Substitutions in an antibody Fv against ribosomal protein eL22

The target is eL22, a protein of the large ribosomal subunit, from Hemiselmis andersenii.

Target sequence: MPPVKKGAPVKGKAGQKGKKSTLKFYLDCTTAETDSILDVSNFEKYLKENIKVMGKAGNLGDAVVVGKEKSKITVTSEMAFSKRYLKYLAKKYLKKHQMRDFLRVVSTNKSTYELKYYHIEQNDADEDSE

Starting Fv, heavy chain (HC) and light chain (LC): VH: QVQLQHSGGGLEQPGGSLRISCAASGFTFSDYSMSWVRQAPGKGLQWVSTISSSGGNTHYADSVRGRFTVSRDTSKNMVYLQMNSLRVEDTALYYCVKDTFLLFFWGQGTLVTVSS VL: DIQMTQSPATLSVSPGETVTLSCRASQSVKILVAWYRHKAGQAPMILVSGASKRRSGAPARFSGSGYGTEFTLTITSLQSEDFAVYYCLQEYKGRITFGQGTKVEVK

Predicted complex (target, then binder):
């Protein structure tokens, strides 16, 4: 019913909007949650408490929203927020909970990290690919 | 510098009850699950029970389910195992374990002997 | 519960030998396995977690491998402190299963 896709940007184009657009990132915890080695709600809480906004952790306000879609944690930001910062926090969480022996943080696309198990034939360099 | 201090072991008769306990220090107690593992004389290690960090989830080996109750008191940094309807096969050295998913920190253990 | 079956039950060997211990899970546990060494009168010591990650404090002569249902622990150049009982174990949803143990004893 709202047909007004407001496409009518008879003016500007894609090049003008990318700088301030909303950023959304995903942390896919499906495998770890299914196997019960990771509590996704606890991880979500950790991110809410540890993401810094204006140099302060624990108060995201409207700038950054941390949520959960099934077994994926979502981070939506109206401010500058790097995908690599999410990887840093994810690695820190895994280290705190002694999970680095089991899990790697692997980029699977531009907006998504996935927690994957180590496998004897896998290359550790895959954790840092993006 | 994890420390797990046991108490409450001893001798009991079959059908009796005993409570063993574990005082934890050197780590943030409320962040971790705690487990009980036992070893009967001449036998291997056997898991007994686990309690989640919040205390809201408890798990038991089939051999003790319905007879043993695990609990924790975060204000005192204590873990307890209430053992009811004791059997001779419950005779073992009982370890309190800080459970960091497969990465265990063990106390010294306390002996429970069940005999007539 | 997931069953963890260790073999052999007992292994008689001389110092300096290389040995391999086996552990089989009744269903896939992926890499969610640890190996412990247990000497009488001492707390068990972790050697390997995540099937293949040697823990700090575990001597370099220990190595682990495996995925799914089959796991091994290899001890190269066996030392006197290595004559002990070795356990594999897994943990799933708060439940822990130990293998029955492999006793490594001096020949």
């Amino acid at each position: 019913m709202p047909p007004v896709k407001k496409g009518a940007p008879v003016k500007g184009k894609a090049g003008q909007k990318g700088k301030k657009s909303t950023l959304k990132f995903y942390l896919d915890c499906t495998t770890a949650e299914t196997d019960s080695i990771l509590d996704v709600s606890n991880f979500e809480k950790y991110l809410k408490e540890n993401i810094k906004v204006m140099g302060k952790a624990g108060n995201l306000g409207d700038a950054v929203v941390v949520g959960k879609e099934k077994s994926k944690i979502t981070v939506t930001s109206e401010m500058a927020f790097s995908k690599r910062y999410l990887k840093y926090l994810a690695k820190k969480y895994l280290k705190k909970h002694q999970m680095r022996d089991f899990l790697r943080v692997v980029s699977t696309n531009k907006s998504t990290y996935e927690l994957k198990y180590y496998h004897i034939e896998q290359n550790d360099a895959d954790e840092d690919s993006e | 510098q994890v420390q797990l201090q046991h108490s409450g072991g001893g001798l009991e008769q079959p059908g009796g009850s005993l409570r063993i306990s574990c005082a934890a220090s050197g780590f943030t107690f409320s962040d971790y699950s705690m487990s009980w593992v036992r070893q009967a004389p001449g036998k291997g290690l056997q898991w007994v029970s686990t309690i989640s960090s919040s205390g809201g989830n408890t798990h038991y080996a089939d051999s003790v389910r319905g007879r043993f109750t695990v609990s924790r008191d975060t204000s005192k940094n204590m873990v307890y195992l209430q053992m009811n309807s004791l059997r001779v096969e419950d005779t073992a050295l009982y370890y309190c374990v800080k459970d960091t998913f497969l990465l265990f920190f063990w106390g010294q253990g306390t002996l429970v002997t069940v005999s007539s | 519960d997931i069953q963890m079956t260790q073999s052999p039950a007992t292994l008689s060997v001389s110092p300096g030998e290389t040995v391999t211990l086996s552990c089989r899970a009744s269903q896939s546990v992926k890499i969610l396995v640890a190996w412990y060494r247990h000497k009488a009168g001492q707390a068990p010591m972790i050697l390997v977690s995540g099937a293949s990650k040697r823990r700090s404090g575990a001597p370099a002569r220990f190595s682990g491998s495996g995925y799914g249902t089959e796991f091994t622990l290899t001890i190269t150049s066996l030392q006197s402190e290595d004559f002990a009982v070795y356990y594999c174990l897994q943990e799933y949803k708060g439940r822990i299963t130990f293998g029955q143990g492999t006793k490594v004893e001096v020949k």

The starting site combines a hydrophobic patch on the target (I37, F102, Y117) with polar Q98 and acidic D35 and D101. Residues labelled HC or LC belong to the binder and are numbered sequentially along each chain; all others belong to the target. Every structure and outcome here is computed, not measured. Each variant is built on and compared with the reference, the best design so far, initially the starting Fv.

Variant 1. Q: Is HC N57R with LC K30R/R55E a favourable change for binding?

A: No, it is predicted to be strongly unfavourable. In the reference, HC N57 has no steady contact, while LC K30 and LC R55 form salt bridges with D35 and D101. The variant cannot be placed reliably on the target. Putting glutamate beside D101 may contribute, but the three substitutions cannot be separated.

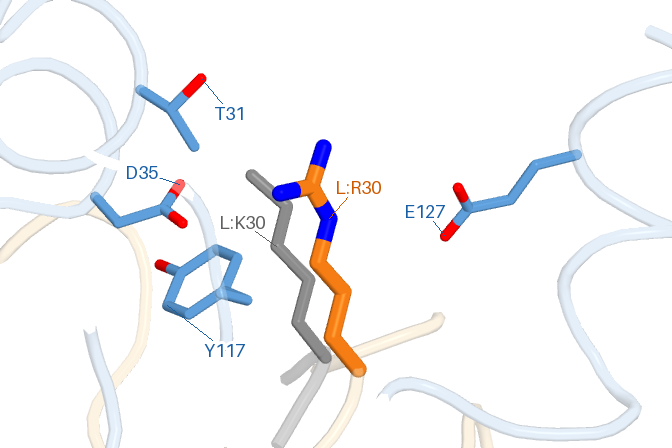
LC K30R near D35 and Y117, with the old side chain gray, the new one orange and target residues blue. Throughout, dashed lines are the polar contacts of just the one model drawn; a bond that most other predictions lack is treated as absent in the text.

Variant 2. Q: Does HC T100Q with LC L32F/E91K disrupt association?

A: Yes, in the prediction it does. HC Q100 still touches Q98 and adds a hydrogen bond to the K96 backbone. LC F32 stays on Y117 but trades F102 for I37, and LC 91 makes no steady contact either way. HC L102 leaves F102, and LC K30 and LC I31 leave Y117, so thinner hydrophobic packing may outweigh the new hydrogen bonding.

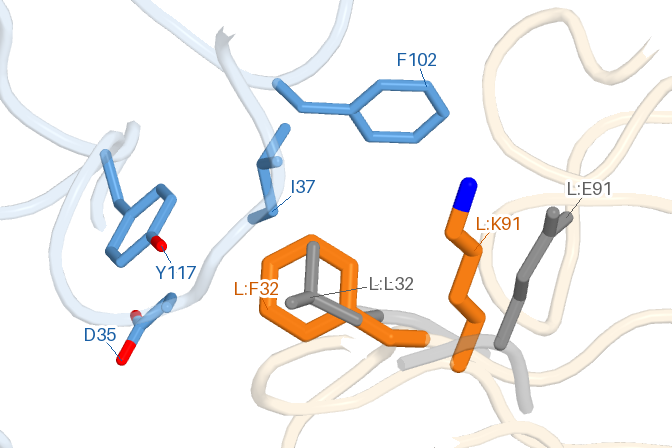
LC L32F/E91K with D35, I37, F102 and Y117.

Variant 3. Q: How does LC I31R/S49L rate as a modification?

A: Very harmful to predicted binding. LC I31 lies against F102 and Y117, whereas arginine gives up both and hydrogen-bonds to the Y118 backbone. Leucine at LC 49, in the framework, reaches F102 but cannot keep serine's hydrogen bond to D101. A greasy side chain beside that carboxylate is plausibly costly, though either substitution could be responsible.

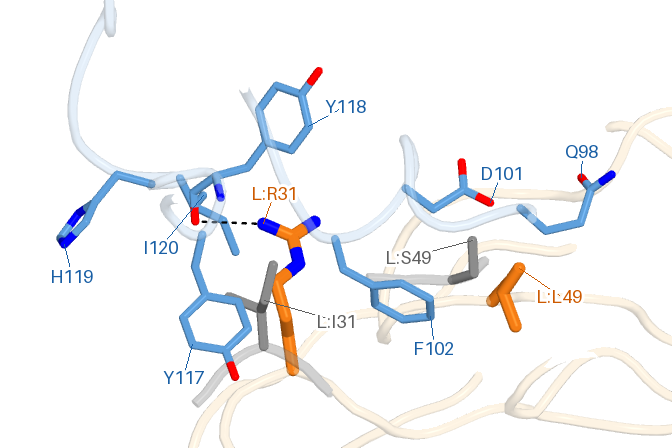
LC I31R/S49L with D101, F102, Y117 and Y118.

Variant 4. Q: Briefly, what does LC L32F/R55E do to binding?

A: It is predicted to impair it. LC F32 adds I37 to leucine's contacts with F102 and Y117. At LC 55, however, the salt bridge to D101 becomes a meeting of two negative charges, and LC S49 loses its hydrogen bond there. Repulsion is a likely cost, even though LC K53 now pairs with D101.

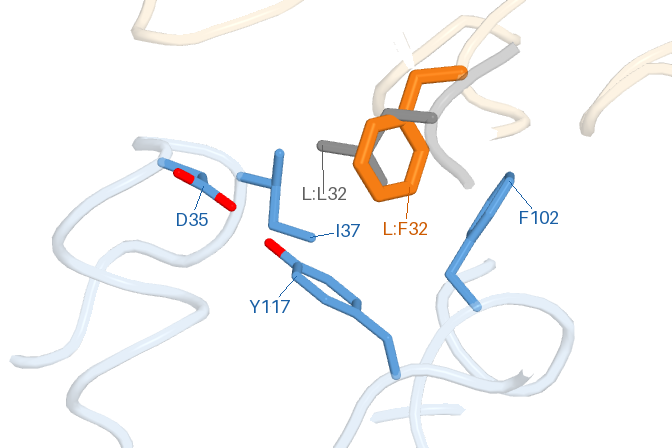
LC L32F with I37, F102 and Y117.

Variant 5. Q: Is HC N57R/T100Q with LC L32F expected to enhance or reduce affinity?

A: It is expected to reduce it. HC R57 gains a hydrogen bond to S36, HC Q100 bonds to the K96 backbone and touches H97, and LC F32 keeps leucine's partners. LC I31 loses Y117 and LC K53 loses Y118, but with so many gains the contacts do not clearly explain the result.

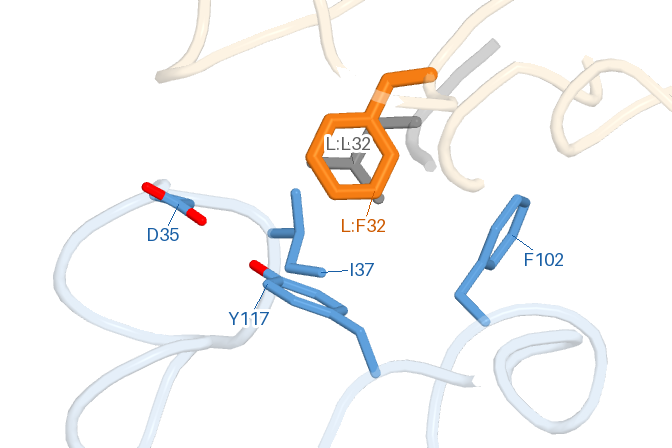
LC L32F beside D35, I37, F102 and Y117.

Variant 6. Q: Is LC I31N/L32F/E91K a favourable change?

A: Yes, it is predicted to be favourable and becomes the reference. LC N31 keeps F102 but releases Y117, while LC F32 spans I37, F102 and Y117. LC K91 only grazes I37, although removing an acid may suit a site containing D35. Elsewhere, HC D31 gains a salt bridge to K45 and contact with K96, while approaching acidic E49. The LC K30 bridge to D35 and the LC S49 bond to D101 are lost. Since L32F and E91K also occur in poorer variants, the credit belongs to the combination.

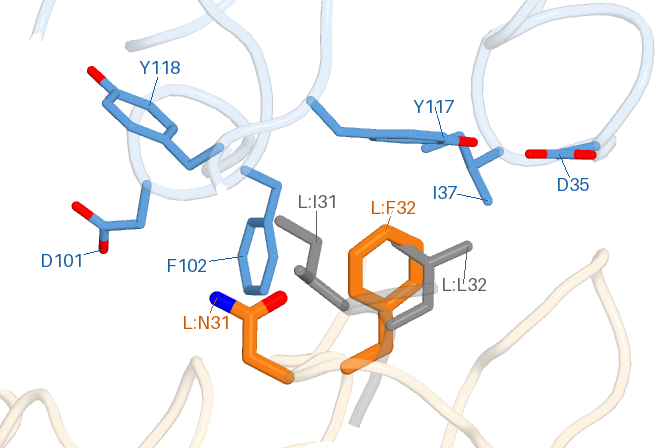
LC I31N/L32F with I37, D101, F102 and Y117.

Variant 7. Q: Does LC F32M disrupt association?

A: Yes, modelled association weakens. Methionine touches the same three residues, I37, F102 and Y117, so its partners do not explain the drop. A flat, rigid ring probably fits this patch better than a flexible chain.

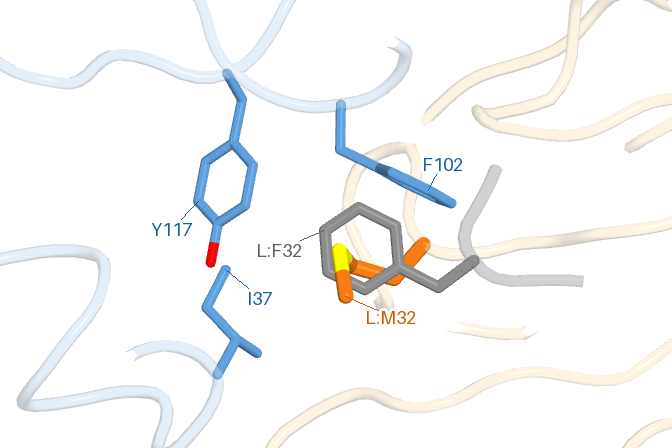
LC F32M with I37, F102 and Y117.

Variant 8. Q: How does LC G50M rate?

A: Very harmful, by prediction. Glycine only brushes F102, while methionine presses against it. LC K30 regains its bridge to D35, but HC D31 loses K45 and HC Y32 loses H97. These distant changes suggest that the added bulk shifts the whole Fv.

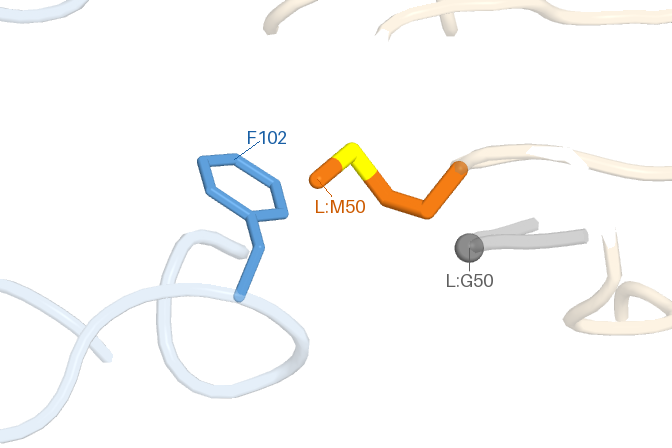
LC G50M beside F102.

Variant 9. Q: What does HC D31N/L102M with LC K53S do to binding?

A: It impairs predicted binding. HC N31 hydrogen-bonds to N42 but lacks aspartate's salt bridges to K45 and K96. LC S53 reduces the reference's salt bridge with D101 to a hydrogen bond, while HC M102 touches F102 as leucine does. The lost charge pairs are the likeliest cause, though none is tested alone.

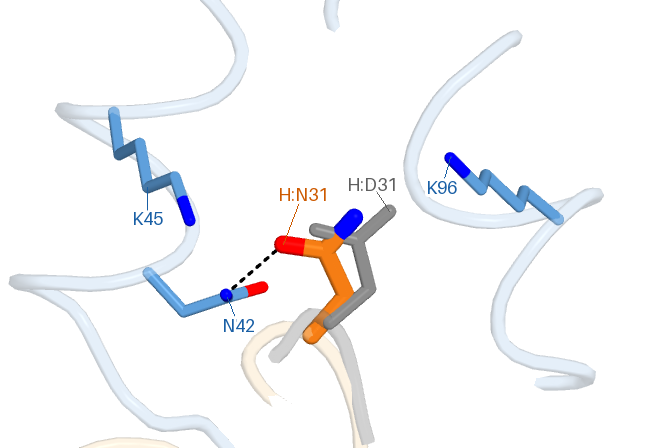
HC D31N with N42, K45 and K96.

Variant 10. Q: Is HC S53N expected to enhance or reduce affinity?

A: A reduction is expected. Serine hydrogen-bonds to both D39 and N42. Asparagine rests against both but bonds only to N42, suggesting that the smaller hydroxyl side chain fits this spot better.

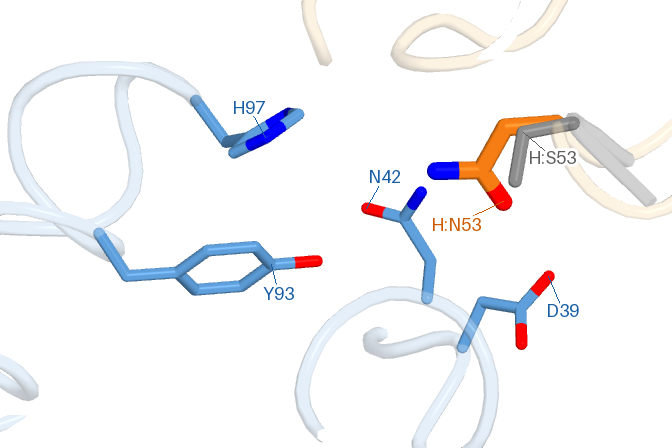
HC S53N with D39, N42, Y93 and H97.

Variant 11. Q: Is HC D31Y with LC F32Y a favourable change?

A: No, the prediction is strongly unfavourable, and no reliable binding arrangement emerges. One tyrosine removes the charge that pairs with K45 and K96; the other adds a hydroxyl to the ring lying on the hydrophobic patch. Either could be at fault.

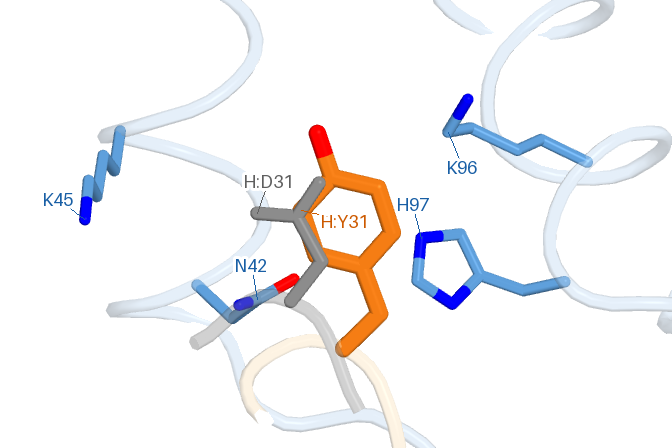
HC D31Y with N42, K45, K96 and H97.

Variant 12. Q: Does HC L103H with LC F32W disrupt association?

A: Yes, it is predicted to disrupt it severely. Histidine at HC 103 keeps little of leucine's contact with Q98. Tryptophan at LC 32 retains I37 and Y117 but loses F102, perhaps because it is too large to sit among all three. Both losses may contribute.

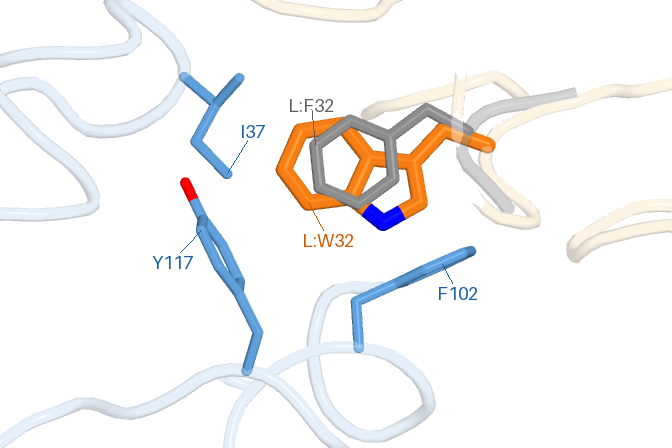
LC F32W with I37, F102 and Y117.

Variant 13. Q: How does HC T100Q with LC K30R rate?

A: It is predicted to be beneficial and becomes the reference. HC Q100 gives up threonine's contact with H97, keeps Q98 and reaches the K96 backbone with a hydrogen bond. LC R30 lies against Y117, which lysine scarcely touches; arginine's flat, charged end suits an aromatic ring. Both substitutions appear earlier in poorer variants, so their value probably depends on the surrounding sequence.

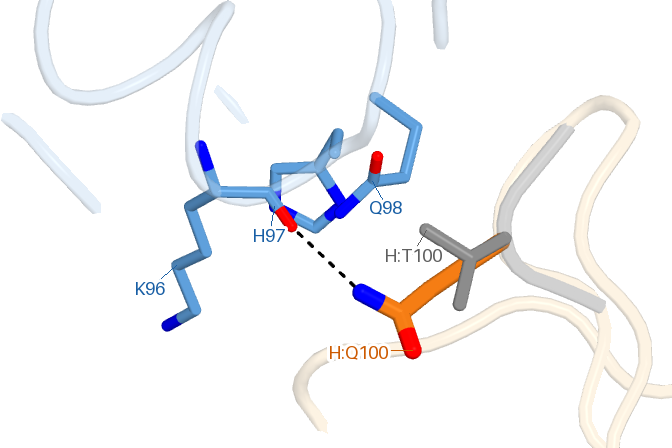
HC T100Q with K96, H97 and Q98.

Variant 14. Q: What does HC S54D do to binding?

A: It improves predicted binding and is carried into the reference. The contacts do not explain why: serine's hydrogen bonds to D39 give way to a like-charge approach, and HC S53 also loses its bond to D39. HC D31 does gain a backbone hydrogen bond to N42, which may reflect a small, useful repositioning.

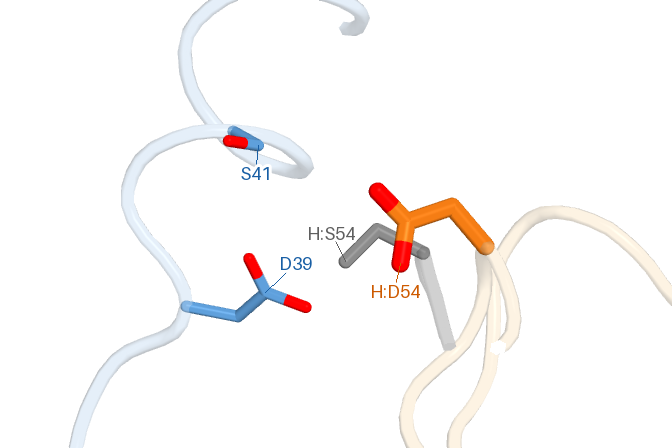
HC S54D with D39 and S41.

Variant 15. Q: Is HC G56S expected to enhance or reduce affinity?

A: Neither is expected: it fares about the same, and the reference stays. Glycine and serine both lack steady target contacts here.

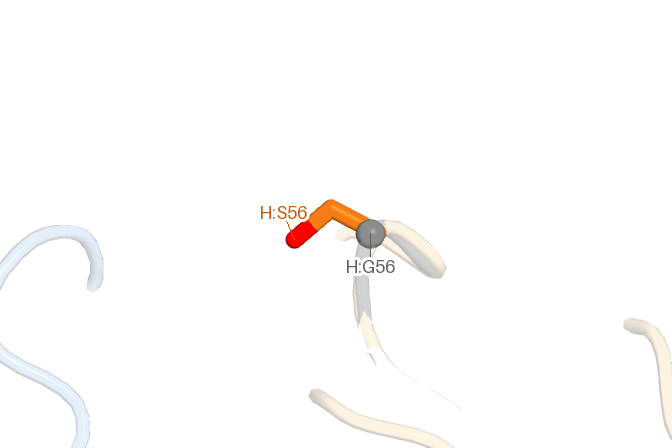
HC G56S, with no target residue close enough to be drawn.

The best design is variant 14, carrying HC S54D/T100Q and LC K30R/I31N/L32F/E91K. Its predicted binding is far better than that of the starting Fv, and its interface is modelled with confidence.

Final sequence: VH: QVQLQHSGGGLEQPGGSLRISCAASGFTFSDYSMSWVRQAPGKGLQWVSTISSDGGNTHYADSVRGRFTVSRDTSKNMVYLQMNSLRVEDTALYYCVKDQFLLFFWGQGTLVTVSS VL: DIQMTQSPATLSVSPGETVTLSCRASQSVRNFVAWYRHKAGQAPMILVSGASKRRSGAPARFSGSGYGTEFTLTITSLQSEDFAVYYCLQKYKGRITFGQGTKVEVK

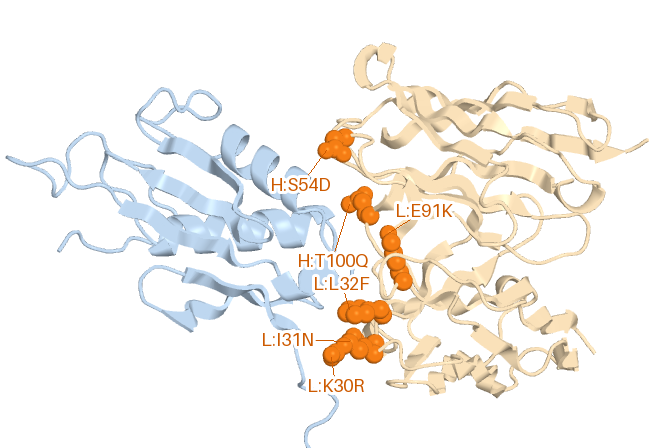
The whole final complex, with the target pale blue, the binder pale orange and side chains that differ from the start as orange spheres.

The predictions favour a hydrophobic centre on I37, F102 and Y117, covered by phenylalanine at LC 32 together with HC F101 and HC L102, and flanked by LC R30 and LC N31. Around it they favour complementary charges: HC D31 for K45 and K96, LC K53 and LC R55 for D101, and LC K93 for D35. HC Q100 supplies an amide for the K96 backbone, HC L103 a nonpolar surface for Q98, and HC S53 a small hydroxyl for N42. Aspartate is preferred to serine at HC 54, despite neighbouring D39.

The clearest things to avoid, each tested alone, are methionine at LC 50 or LC 32 and asparagine at HC 53. Evidence from combined substitutions also argues against larger rings at LC 32, an acid at LC 55 and loss of the charge at HC 31.